The target is a thioesterase, an enzyme that cleaves thioester bonds, from an unclassified Aquisalimonas. The sequence used here may be just one domain of the protein.

Target sequence: MTRLRTLTECTVLDEWVDYNGHMNDAAYAIPFSKAVEAFIRDLSMDAGYRDREQLTIYTLENHIRYVREAFAGERLQVDMQLVDRDTKRAHVFLRLVDGDGAVRATSEQMLMVIDTSAGRPGRFRGEPLERLEAMAEADRALPVPKEIGRPIGIRRG

The binding site spans helices, strands and loops. Its helical side includes the target's E15, W16, A26, A27, A29, I30 and K34, with D18 in a nearby loop. Its strand side includes Y58 through E61, along with I114, R120 and P121.

The starting design, a 65-residue minibinder with two helices, is: SEEERDRKFLEGIQFYNDAQQFLLERIEELFRSGNGNREKIKEAGKAYQLMQELQRELVDDYYKQ

Here is the predicted structure of the unmutated complex.
Amino acid sequence: MTRLRTLTECTVLDEWVDYNGHMNDAAYAIPFSKAVEAFIRDLSMDAGYRDREQLTIYTLENHIRYVREAFAGERLQVDMQLVDRDTKRAHVFLRLVDGDGAVRATSEQMLMVIDTSAGRPGRFRGEPLERLEAMAEADRALPVPKEIGRPIGIRRG
Amino acid sequence: SEEERDRKFLEGIQFYNDAQQFLLERIEELFRSGNGNREKIKEAGKAYQLMQELQRELVDDYYKQ
Repeated sequence: MTRLRTLTECTVLDEWVDYNGHMNDAAYAIPFSKAVEAFIRDLSMDAGYRDREQLTIYTLENHIRYVREAFAGERLQVDMQLVDRDTKRAHVFLRLVDGDGAVRATSEQMLMVIDTSAGRPGRFRGEPLERLEAMAEADRALPVPKEIGRPIGIRRG
Repeated sequence: SEEERDRKFLEGIQFYNDAQQFLLERIEELFRSGNGNREKIKEAGKAYQLMQELQRELVDDYYKQ
């Protein structure tokens, strides 16, 4: 089985759970947000790069699915599959999993590069583009996640 | 114009991304400060989800054409 790329790890904090010991639904966004930040850094698109190139990356779509409850003290990680991309967008599928690989939640996202100087869609270029294409090649053989329902996808044509 | 349509779309996307980031930072702060913040966290979480829903509607409308 091809191992997915791990973007970040977290432990479910005591403050994240309610009186019933269940991770609050609002807390699930925290590890997914940190994972997206890690993805962007892995593309070499840190804050300095974005300022110099006058680019940013916005989420266009995010669909979170809650699969199983999580409890304080559990060690989880966020894994990512790059589902698709073009010159300006990345379609990513994120999974919050425990040490046994059991999925607790998923986040399906479409990300877009924005040219902030022009106020228009931008493009991946240079080293970020090379890294994105390498990720796409590495993930090429992975099956399409079954959790992809209502189509989030790059619409061509 | 198509240029005006694109500009408004991106302004809306920026607005929803900024709102979601703000709400997530607020949620983290409320978790960290503890004591009696449960209702505020619930309301912030609802607002965060609403921003995602409205953003999805904006994107759907933009790509309908």

Each trial edits the binder and is compared with the current lead, the best design up to that point. All structures and effects on binding are computed, not measured, and reflect how a structure prediction model judges the interface.

Trial 1: what do I41→N and Y48→T do to the starting design? Both sit in helix 2, where I41 grazes the target's N24 and A26, and Y48 rests on its A29.

Result: The pair is predicted to be strongly deleterious. The binder no longer settles into a reliable pose, so there are no new contacts to read. Swapping two largely hydrophobic side chains for small polar ones may remove support from the interface or from the binder's own fold.

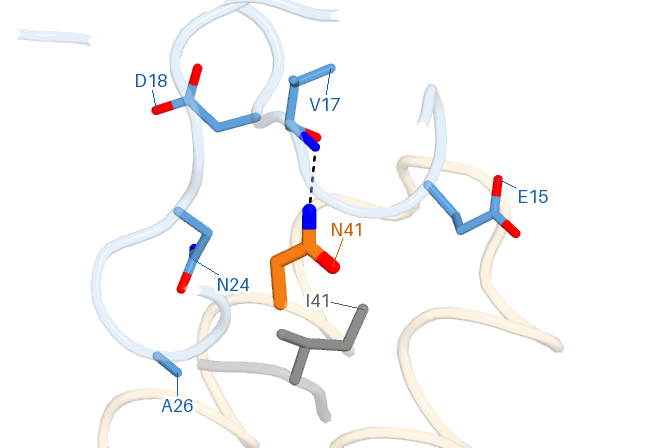
I41→N near the target's N24 and A26, with the old side chain in gray, the new one in orange and target residues in blue. Each close-up shows one of several predicted models, with close polar atoms joined by dashes; the text goes by what most predictions agree on, which may be fewer bonds.

Trial 2: what about E3→I in helix 1 and N35→K in the loop between the helices? Neither original residue keeps a steady contact with the target.

Result: These edits are computed to be favorable, and the design becomes the current lead. Neither new side chain holds a steady contact here either, so the contacts leave the gain unexplained. The binder does become less negative, which could suit the acidic patch around the target's E15 and D18.

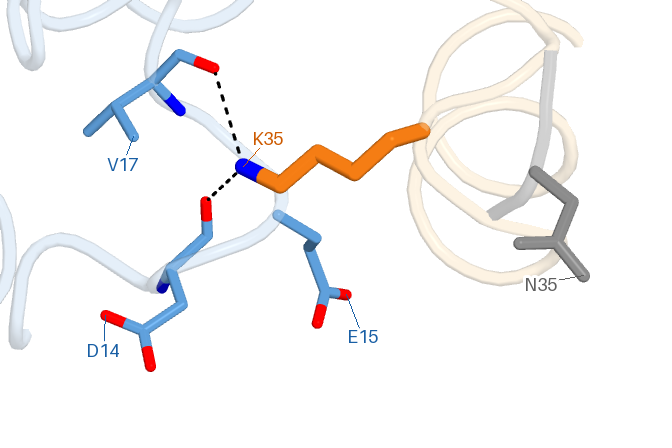
N35→K beside the target's D14, E15 and V17.

Trial 3: how does the lead respond to F31→V and R38→A? F31, in helix 1, nestles among the target's E15, W16, N24, A27 and I30. R38, in helix 2, forms a salt bridge with the target's D18 and a hydrogen bond to its V17 backbone.

Result: The change is predicted to be strongly deleterious. V31 reaches only E15 and W16, A38 has no steady partner, and the binder's Q55 and V59 stop packing against the target's L60. Lost nonpolar contact and the lost charge pair could both contribute.

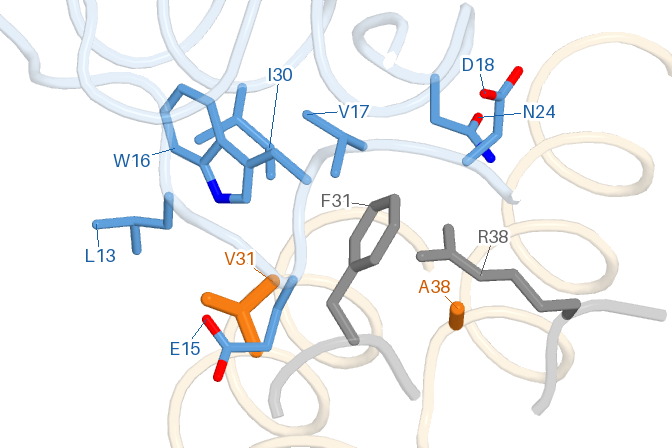
F31→V and R38→A, with target residues including E15, W16, D18 and I30.

Trial 4: what follows from L24→F and V59→E? L24, in helix 1, lies against the target's A29 and I30, while V59, in helix 2, meets its L60 and E61.

Result: This combination is computed to be highly unfavorable, and no dependable pose emerges. The ring may fit poorly in leucine's place, and the new glutamate may be repelled by the target's E61.

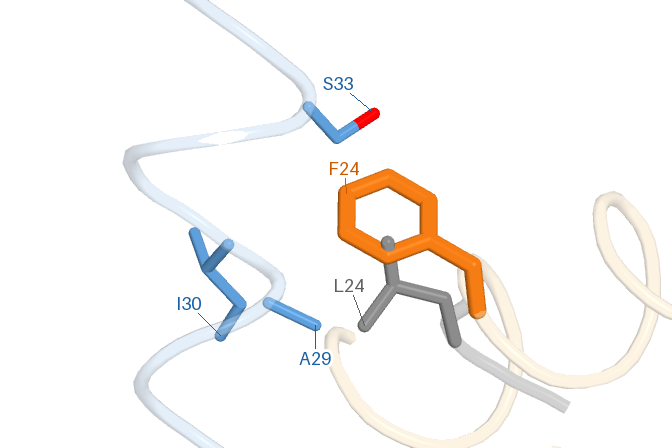
L24→F next to the target's A29, I30 and S33.

Trial 5: what happens with F31→K and R38→E? These put a charge where the ring lies by the target's W16 and I30, and reverse the charge that pairs with its D18.

Result: A strongly deleterious effect is predicted. K31 hydrogen-bonds to the target's E15 backbone and still touches W16, but gives up N24, A27 and I30. E38 finds no steady contact. Lysine is probably a poor match for this partly nonpolar patch, and glutamate for the acidic D18.

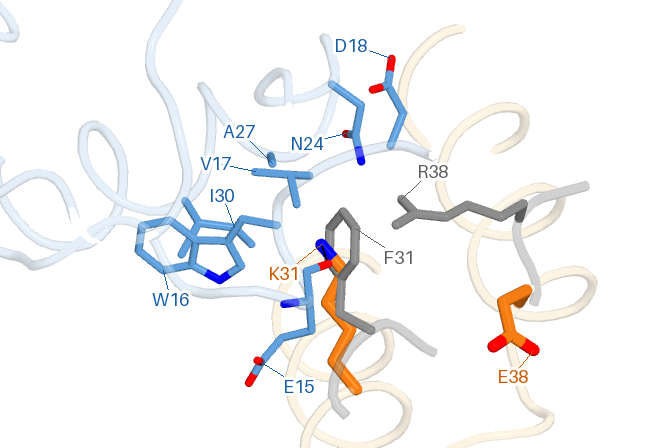
F31→K and R38→E, with target residues including E15, W16, D18 and I30.

Trial 6: do R32→Q and K35→I matter? R32, in helix 1, only brushes the target's E15, and K35 has no steady partner.

Result: The pair is computed to be unfavorable. Neither replacement makes a lasting contact, so the contacts say little. Both edits remove positive charge near an acidic surface, which suggests a loss of longer-range attraction.

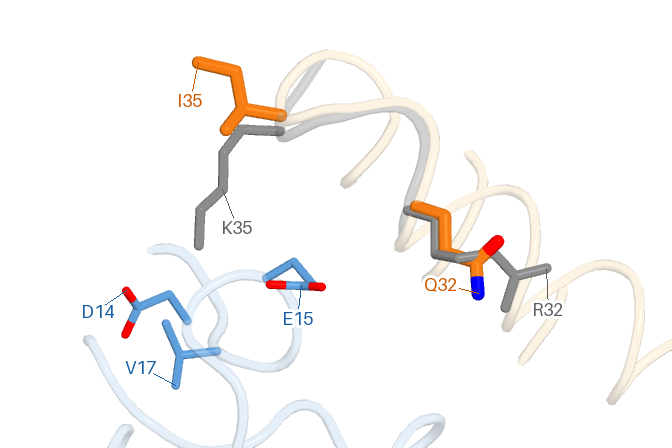
K35→I and R32→Q near the target's D14, E15 and V17.

Trial 7: what is the effect of I13→V and D60→E? I13, in helix 1, sits on the target's Y58 and L60. In the current lead, the binder's D60, in helix 2, lies near the like charge of the target's E61.

Result: The edits are predicted to be neutral, and the lead stands. V13 keeps both partners, and the binder's E60 has no steady contact. The binder's Q55 loses its hydrogen bond to the target's L60 backbone. Small gains and losses may cancel.

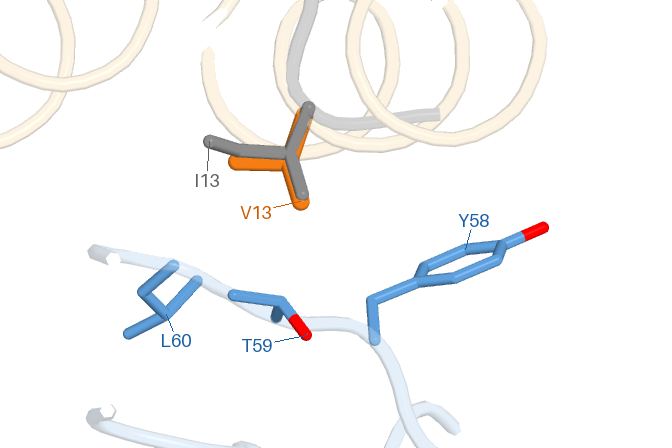
I13→V against the target's Y58, T59 and L60.

Trial 8: how do E28→I and V59→N fare? E28, in helix 1, touches the target's I30 and forms a salt bridge with its K34. V59 contacts the target's L60 and E61.

Result: The computed effect is neutral, so neither edit is kept. I28 retains I30 but loses the salt bridge, while N59 leaves L60 and hydrogen-bonds to E61. The salt bridge looks dispensable, at least alongside this new polar contact.

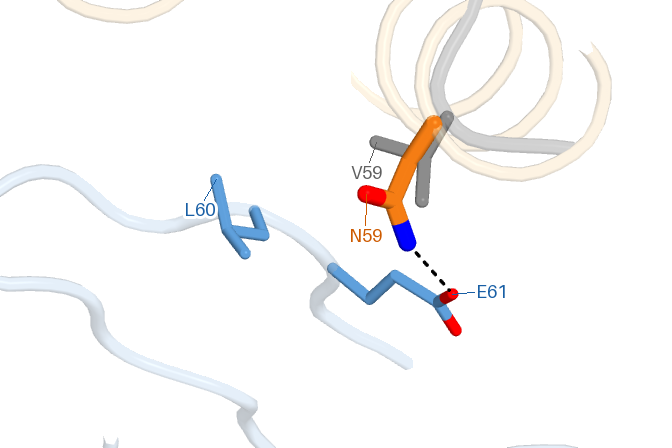
V59→N beside the target's L60 and E61.

Trial 9: what comes of N17→H and Y63→W? N17, in helix 1, leans on the target's Y58 and hydrogen-bonds to its T59 backbone. Y63, in helix 2, hydrogen-bonds to the target's R89.

Result: Together they are predicted to be deleterious. H17 keeps Y58 but loses the backbone bond, and W63 trades R89 for packing on the target's M112. The binder's Q55 also drops its bond to the target's L60. Weaker hydrogen bonding along this strand is a plausible cause.

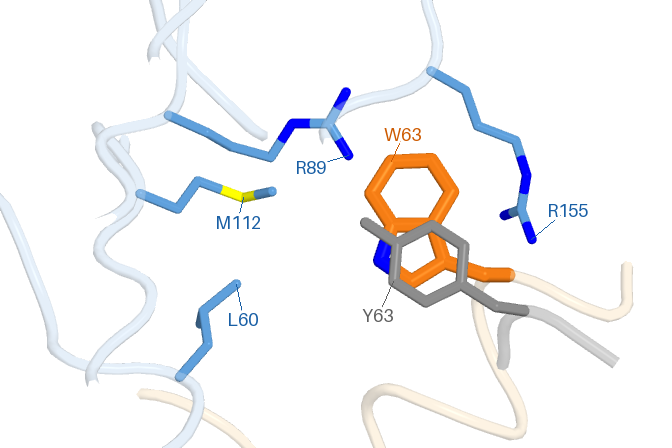
Y63→W among the target's L60, R89, M112 and R155.

Trial 10: what if F31→Y accompanies R38→E? The first adds a hydroxyl to the ring lying among the target's W16, A27 and I30. The second again replaces the partner of its D18.

Result: This variant is computed to be highly unfavorable. Y31 preserves all of phenylalanine's partners except N24, while E38 has none. With the ring's packing mostly intact, suspicion falls on losing R38, a feature shared with trials 3 and 5, although that edit is never tested alone.

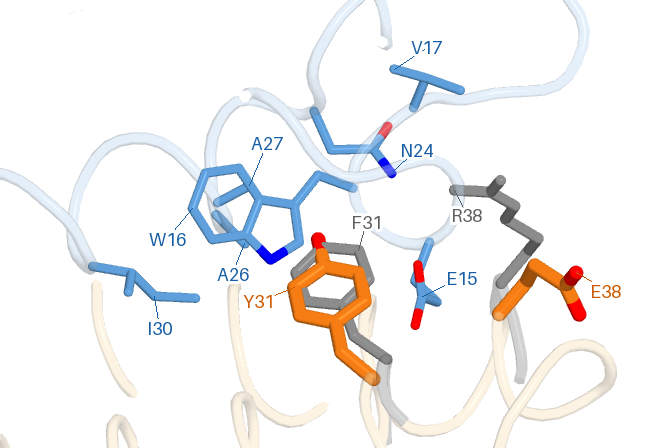
F31→Y and R38→E, with target residues including W16, V17, A27 and I30.

Trial 11: where do F31→L and Q55→S leave the design? F31 reaches across the target's helical patch from W16 to I30. Q55, in helix 2, hydrogen-bonds to the backbone of the target's T59 and L60 and packs against L60.

Result: The predicted effect is neutral, and the lead is unchanged. L31 holds the target's E15, W16 and A27, and S55 keeps the L60 backbone bond. New contacts, including a salt bridge from the binder's R56 to the target's E61, may offset the losses. With R38 present, position 31 apparently need not be aromatic.

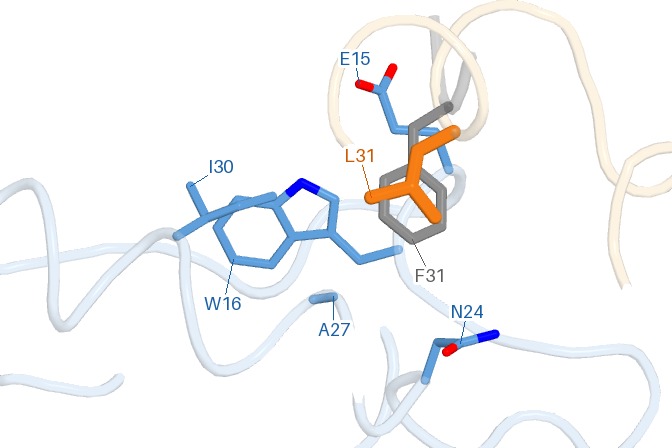
F31→L among the target's E15, W16, N24, A27 and I30.

Trial 12: what do F9→I and L24→I bring? Both are in helix 1, where F9 just grazes the target's L60, and L24 covers its A29 and I30.

Result: The pair is predicted to be strongly deleterious. I9 has no steady contact, and I24 shifts from the target's A29 to S33 while keeping I30. Together with trial 4, this hints that leucine's particular shape matters at position 24, though the loss of F9 could also be responsible.

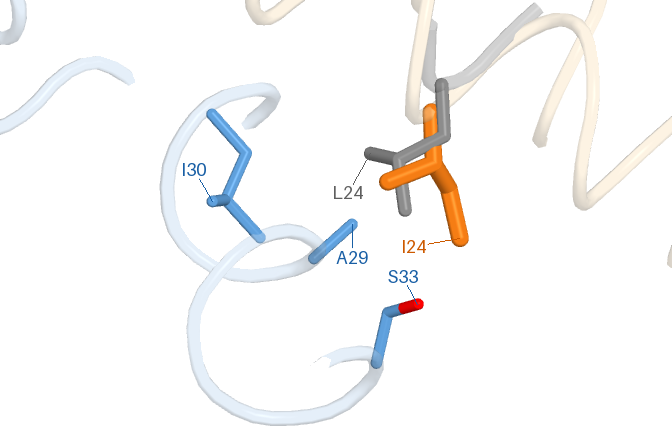
L24→I by the target's A29, I30 and S33.

Trial 13: how does N17→H combine with F31→L? N17 bonds to the target's T59 backbone beside Y58, and F31 occupies the patch around its W16.

Result: The combination is computed to be unfavorable. H17 again loses the backbone bond, and L31 touches only the target's W16 and A27. Since leucine is tolerated in trial 11 and both histidine variants fall behind, N17→H is the likelier cause.

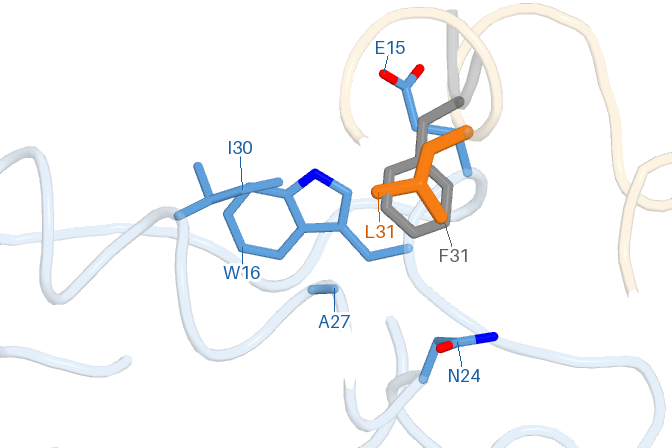
F31→L with the target's E15, W16, N24, A27 and I30.

Trial 14: what changes with L10→V and I13→L? On helix 1, L10 contacts the target's R120 and P121, and I13 contacts its Y58 and L60.

Result: These edits are predicted to be beneficial, and both join the current lead. V10 packs against the target's I114, G119 and R120, while L13 keeps Y58 and L60. The binder's D6 now touches P121 and forms a salt bridge with R120. The reshaped nonpolar pair may seat this end of the helix more snugly.

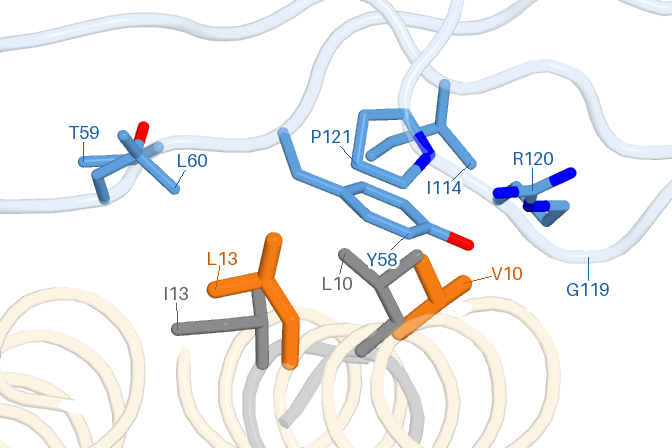
L10→V and I13→L, with target residues including Y58, L60, I114 and R120.

Trial 15: what about D6→E and R7→Q, early in helix 1? D6 pairs with the target's R120 and touches its P121, and R7 hydrogen-bonds to its A118 backbone.

Result: The edits are computed to be neutral and are not retained. E6 and Q7 reproduce the same contacts, suggesting that either acid can reach R120 and that the backbone bond needs no positive charge.

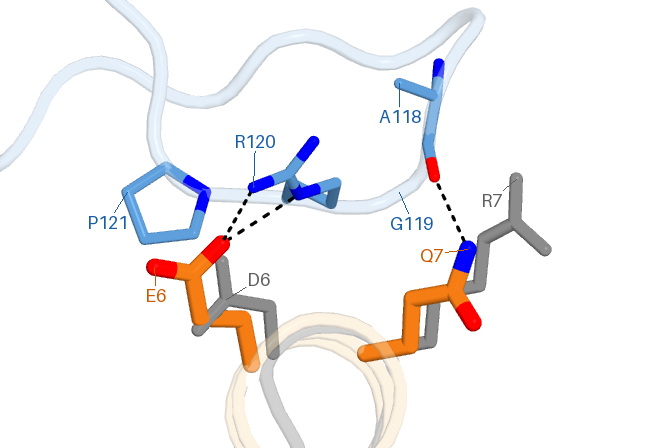
D6→E and R7→Q alongside the target's A118, G119, R120 and P121.

Trial 16: how do F31→L and Q55→S behave in the updated lead? F31 still spans the target's W16 and I30, and Q55 still bonds to its T59 and L60 backbone.

Result: Once more the prediction is neutral, and the lead holds. L31 keeps the target's E15, W16 and A27, and S55 keeps the bond to L60. The binder's E28 loses its salt bridge to the target's K34, as in trial 11, further evidence that this pairing is optional.

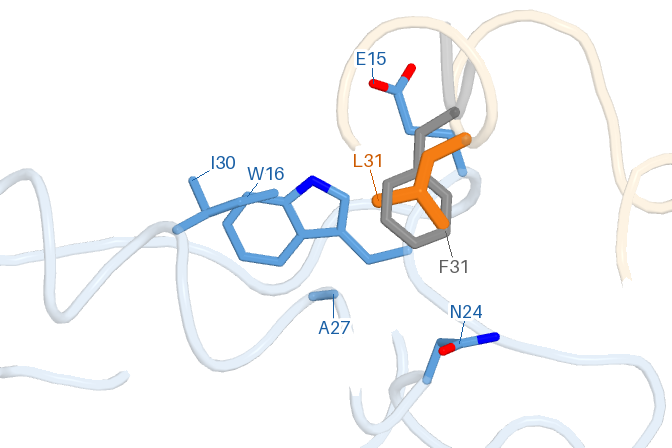
F31→L facing the target's E15, W16, N24, A27 and I30.

Trial 17: what is the effect of R7→E and Q14→D in helix 1? R7 bonds to the target's A118 backbone, and Q14 rests on its Y58.

Result: No real change is predicted, so the lead stays. E7 loses its bond and only skims the target's A118, G119 and R120. D14 on the binder keeps its packing and adds a hydrogen bond to Y58, which may compensate.

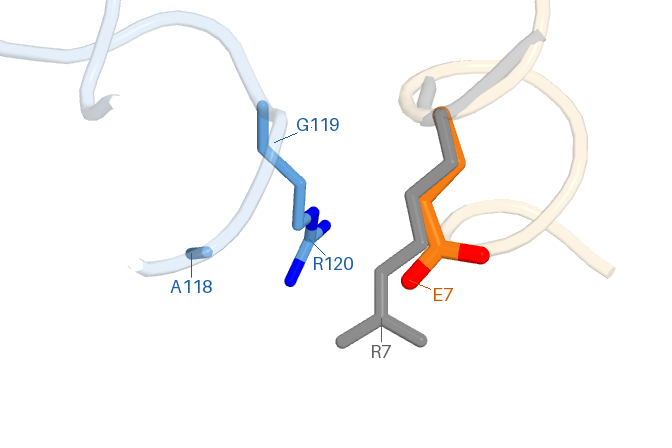
R7→E near the target's A118, G119 and R120.

Trial 18: how do Q55→L and Y63→F fare? Both remove hydrogen-bonding groups from helix 2, where Q55 bonds to the target's T59 and L60 backbone and Y63 to its R89.

Result: The pair is computed to be neutral and is not carried forward. L55 packs on the target's L60, F63 lightly touches L60, R89 and M112, and the binder's L13 gains contact with the target's I114. Nonpolar packing seems able to stand in for these bonds, which points back to N17→H in trial 9.

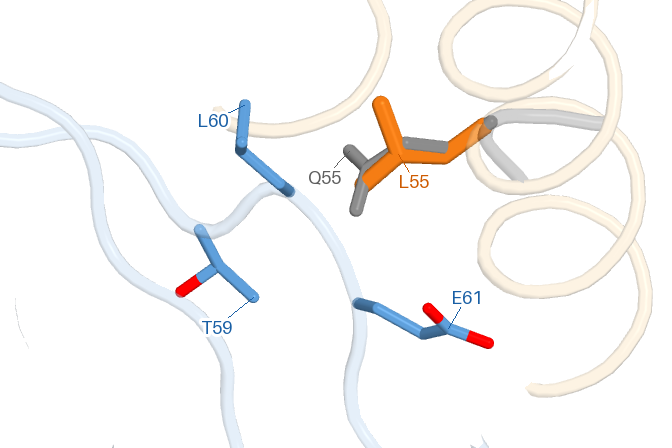
Q55→L next to the target's T59, L60 and E61.

The best design overall comes from trial 14 and carries E3→I, L10→V, I13→L and N35→K. Its predicted interface is confident and far more favorable than that of the starting design. In this complex, I3 packs on the target's R120, K35 hydrogen-bonds to the backbone of the target's D14 and V17, and R38 rests on the target's Y19 instead of pairing with D18.

Final sequence: SEIERDRKFVEGLQFYNDAQQFLLERIEELFRSGKGNREKIKEAGKAYQLMQELQRELVDDYYKQ

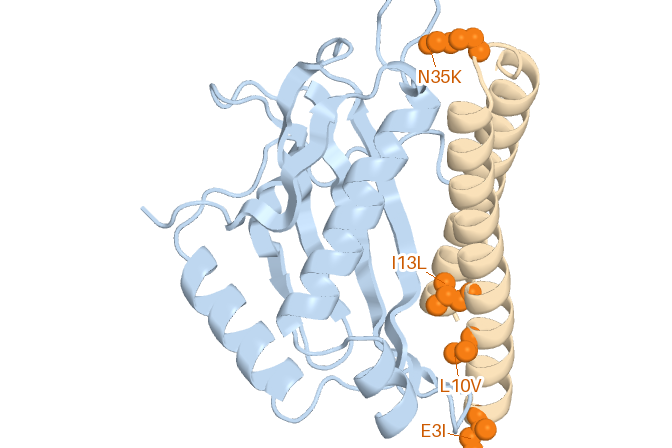
The final complex, with the target in pale blue, the binder in pale orange and side chains that differ from the start as orange spheres.

What does this target want from a binder? Since the edits come in pairs, preferences at single positions remain inferences. On the strand side, the predictions favor aliphatic side chains at binder positions 10 and 13, with valine and leucine the best pairing tried, against the target's I114, Y58 and L60. They also favor keeping asparagine at 17 to bond with the target's T59 backbone, and accept either acid at 6 opposite its R120.

On the helical side, they favor leucine at 24 over the target's A29 and I30, and phenylalanine or leucine at 31 beside its W16. Positive charge at binder positions 32, 35 and especially 38 appears to suit the acidic surface nearby. Positions 7, 14, 28 and 55 look more forgiving.

The changes to avoid, on these predictions, are replacing R38, stripping positive charge from around the loop, putting histidine at 17, reshaping L24, and making I41 and Y48 both small and polar.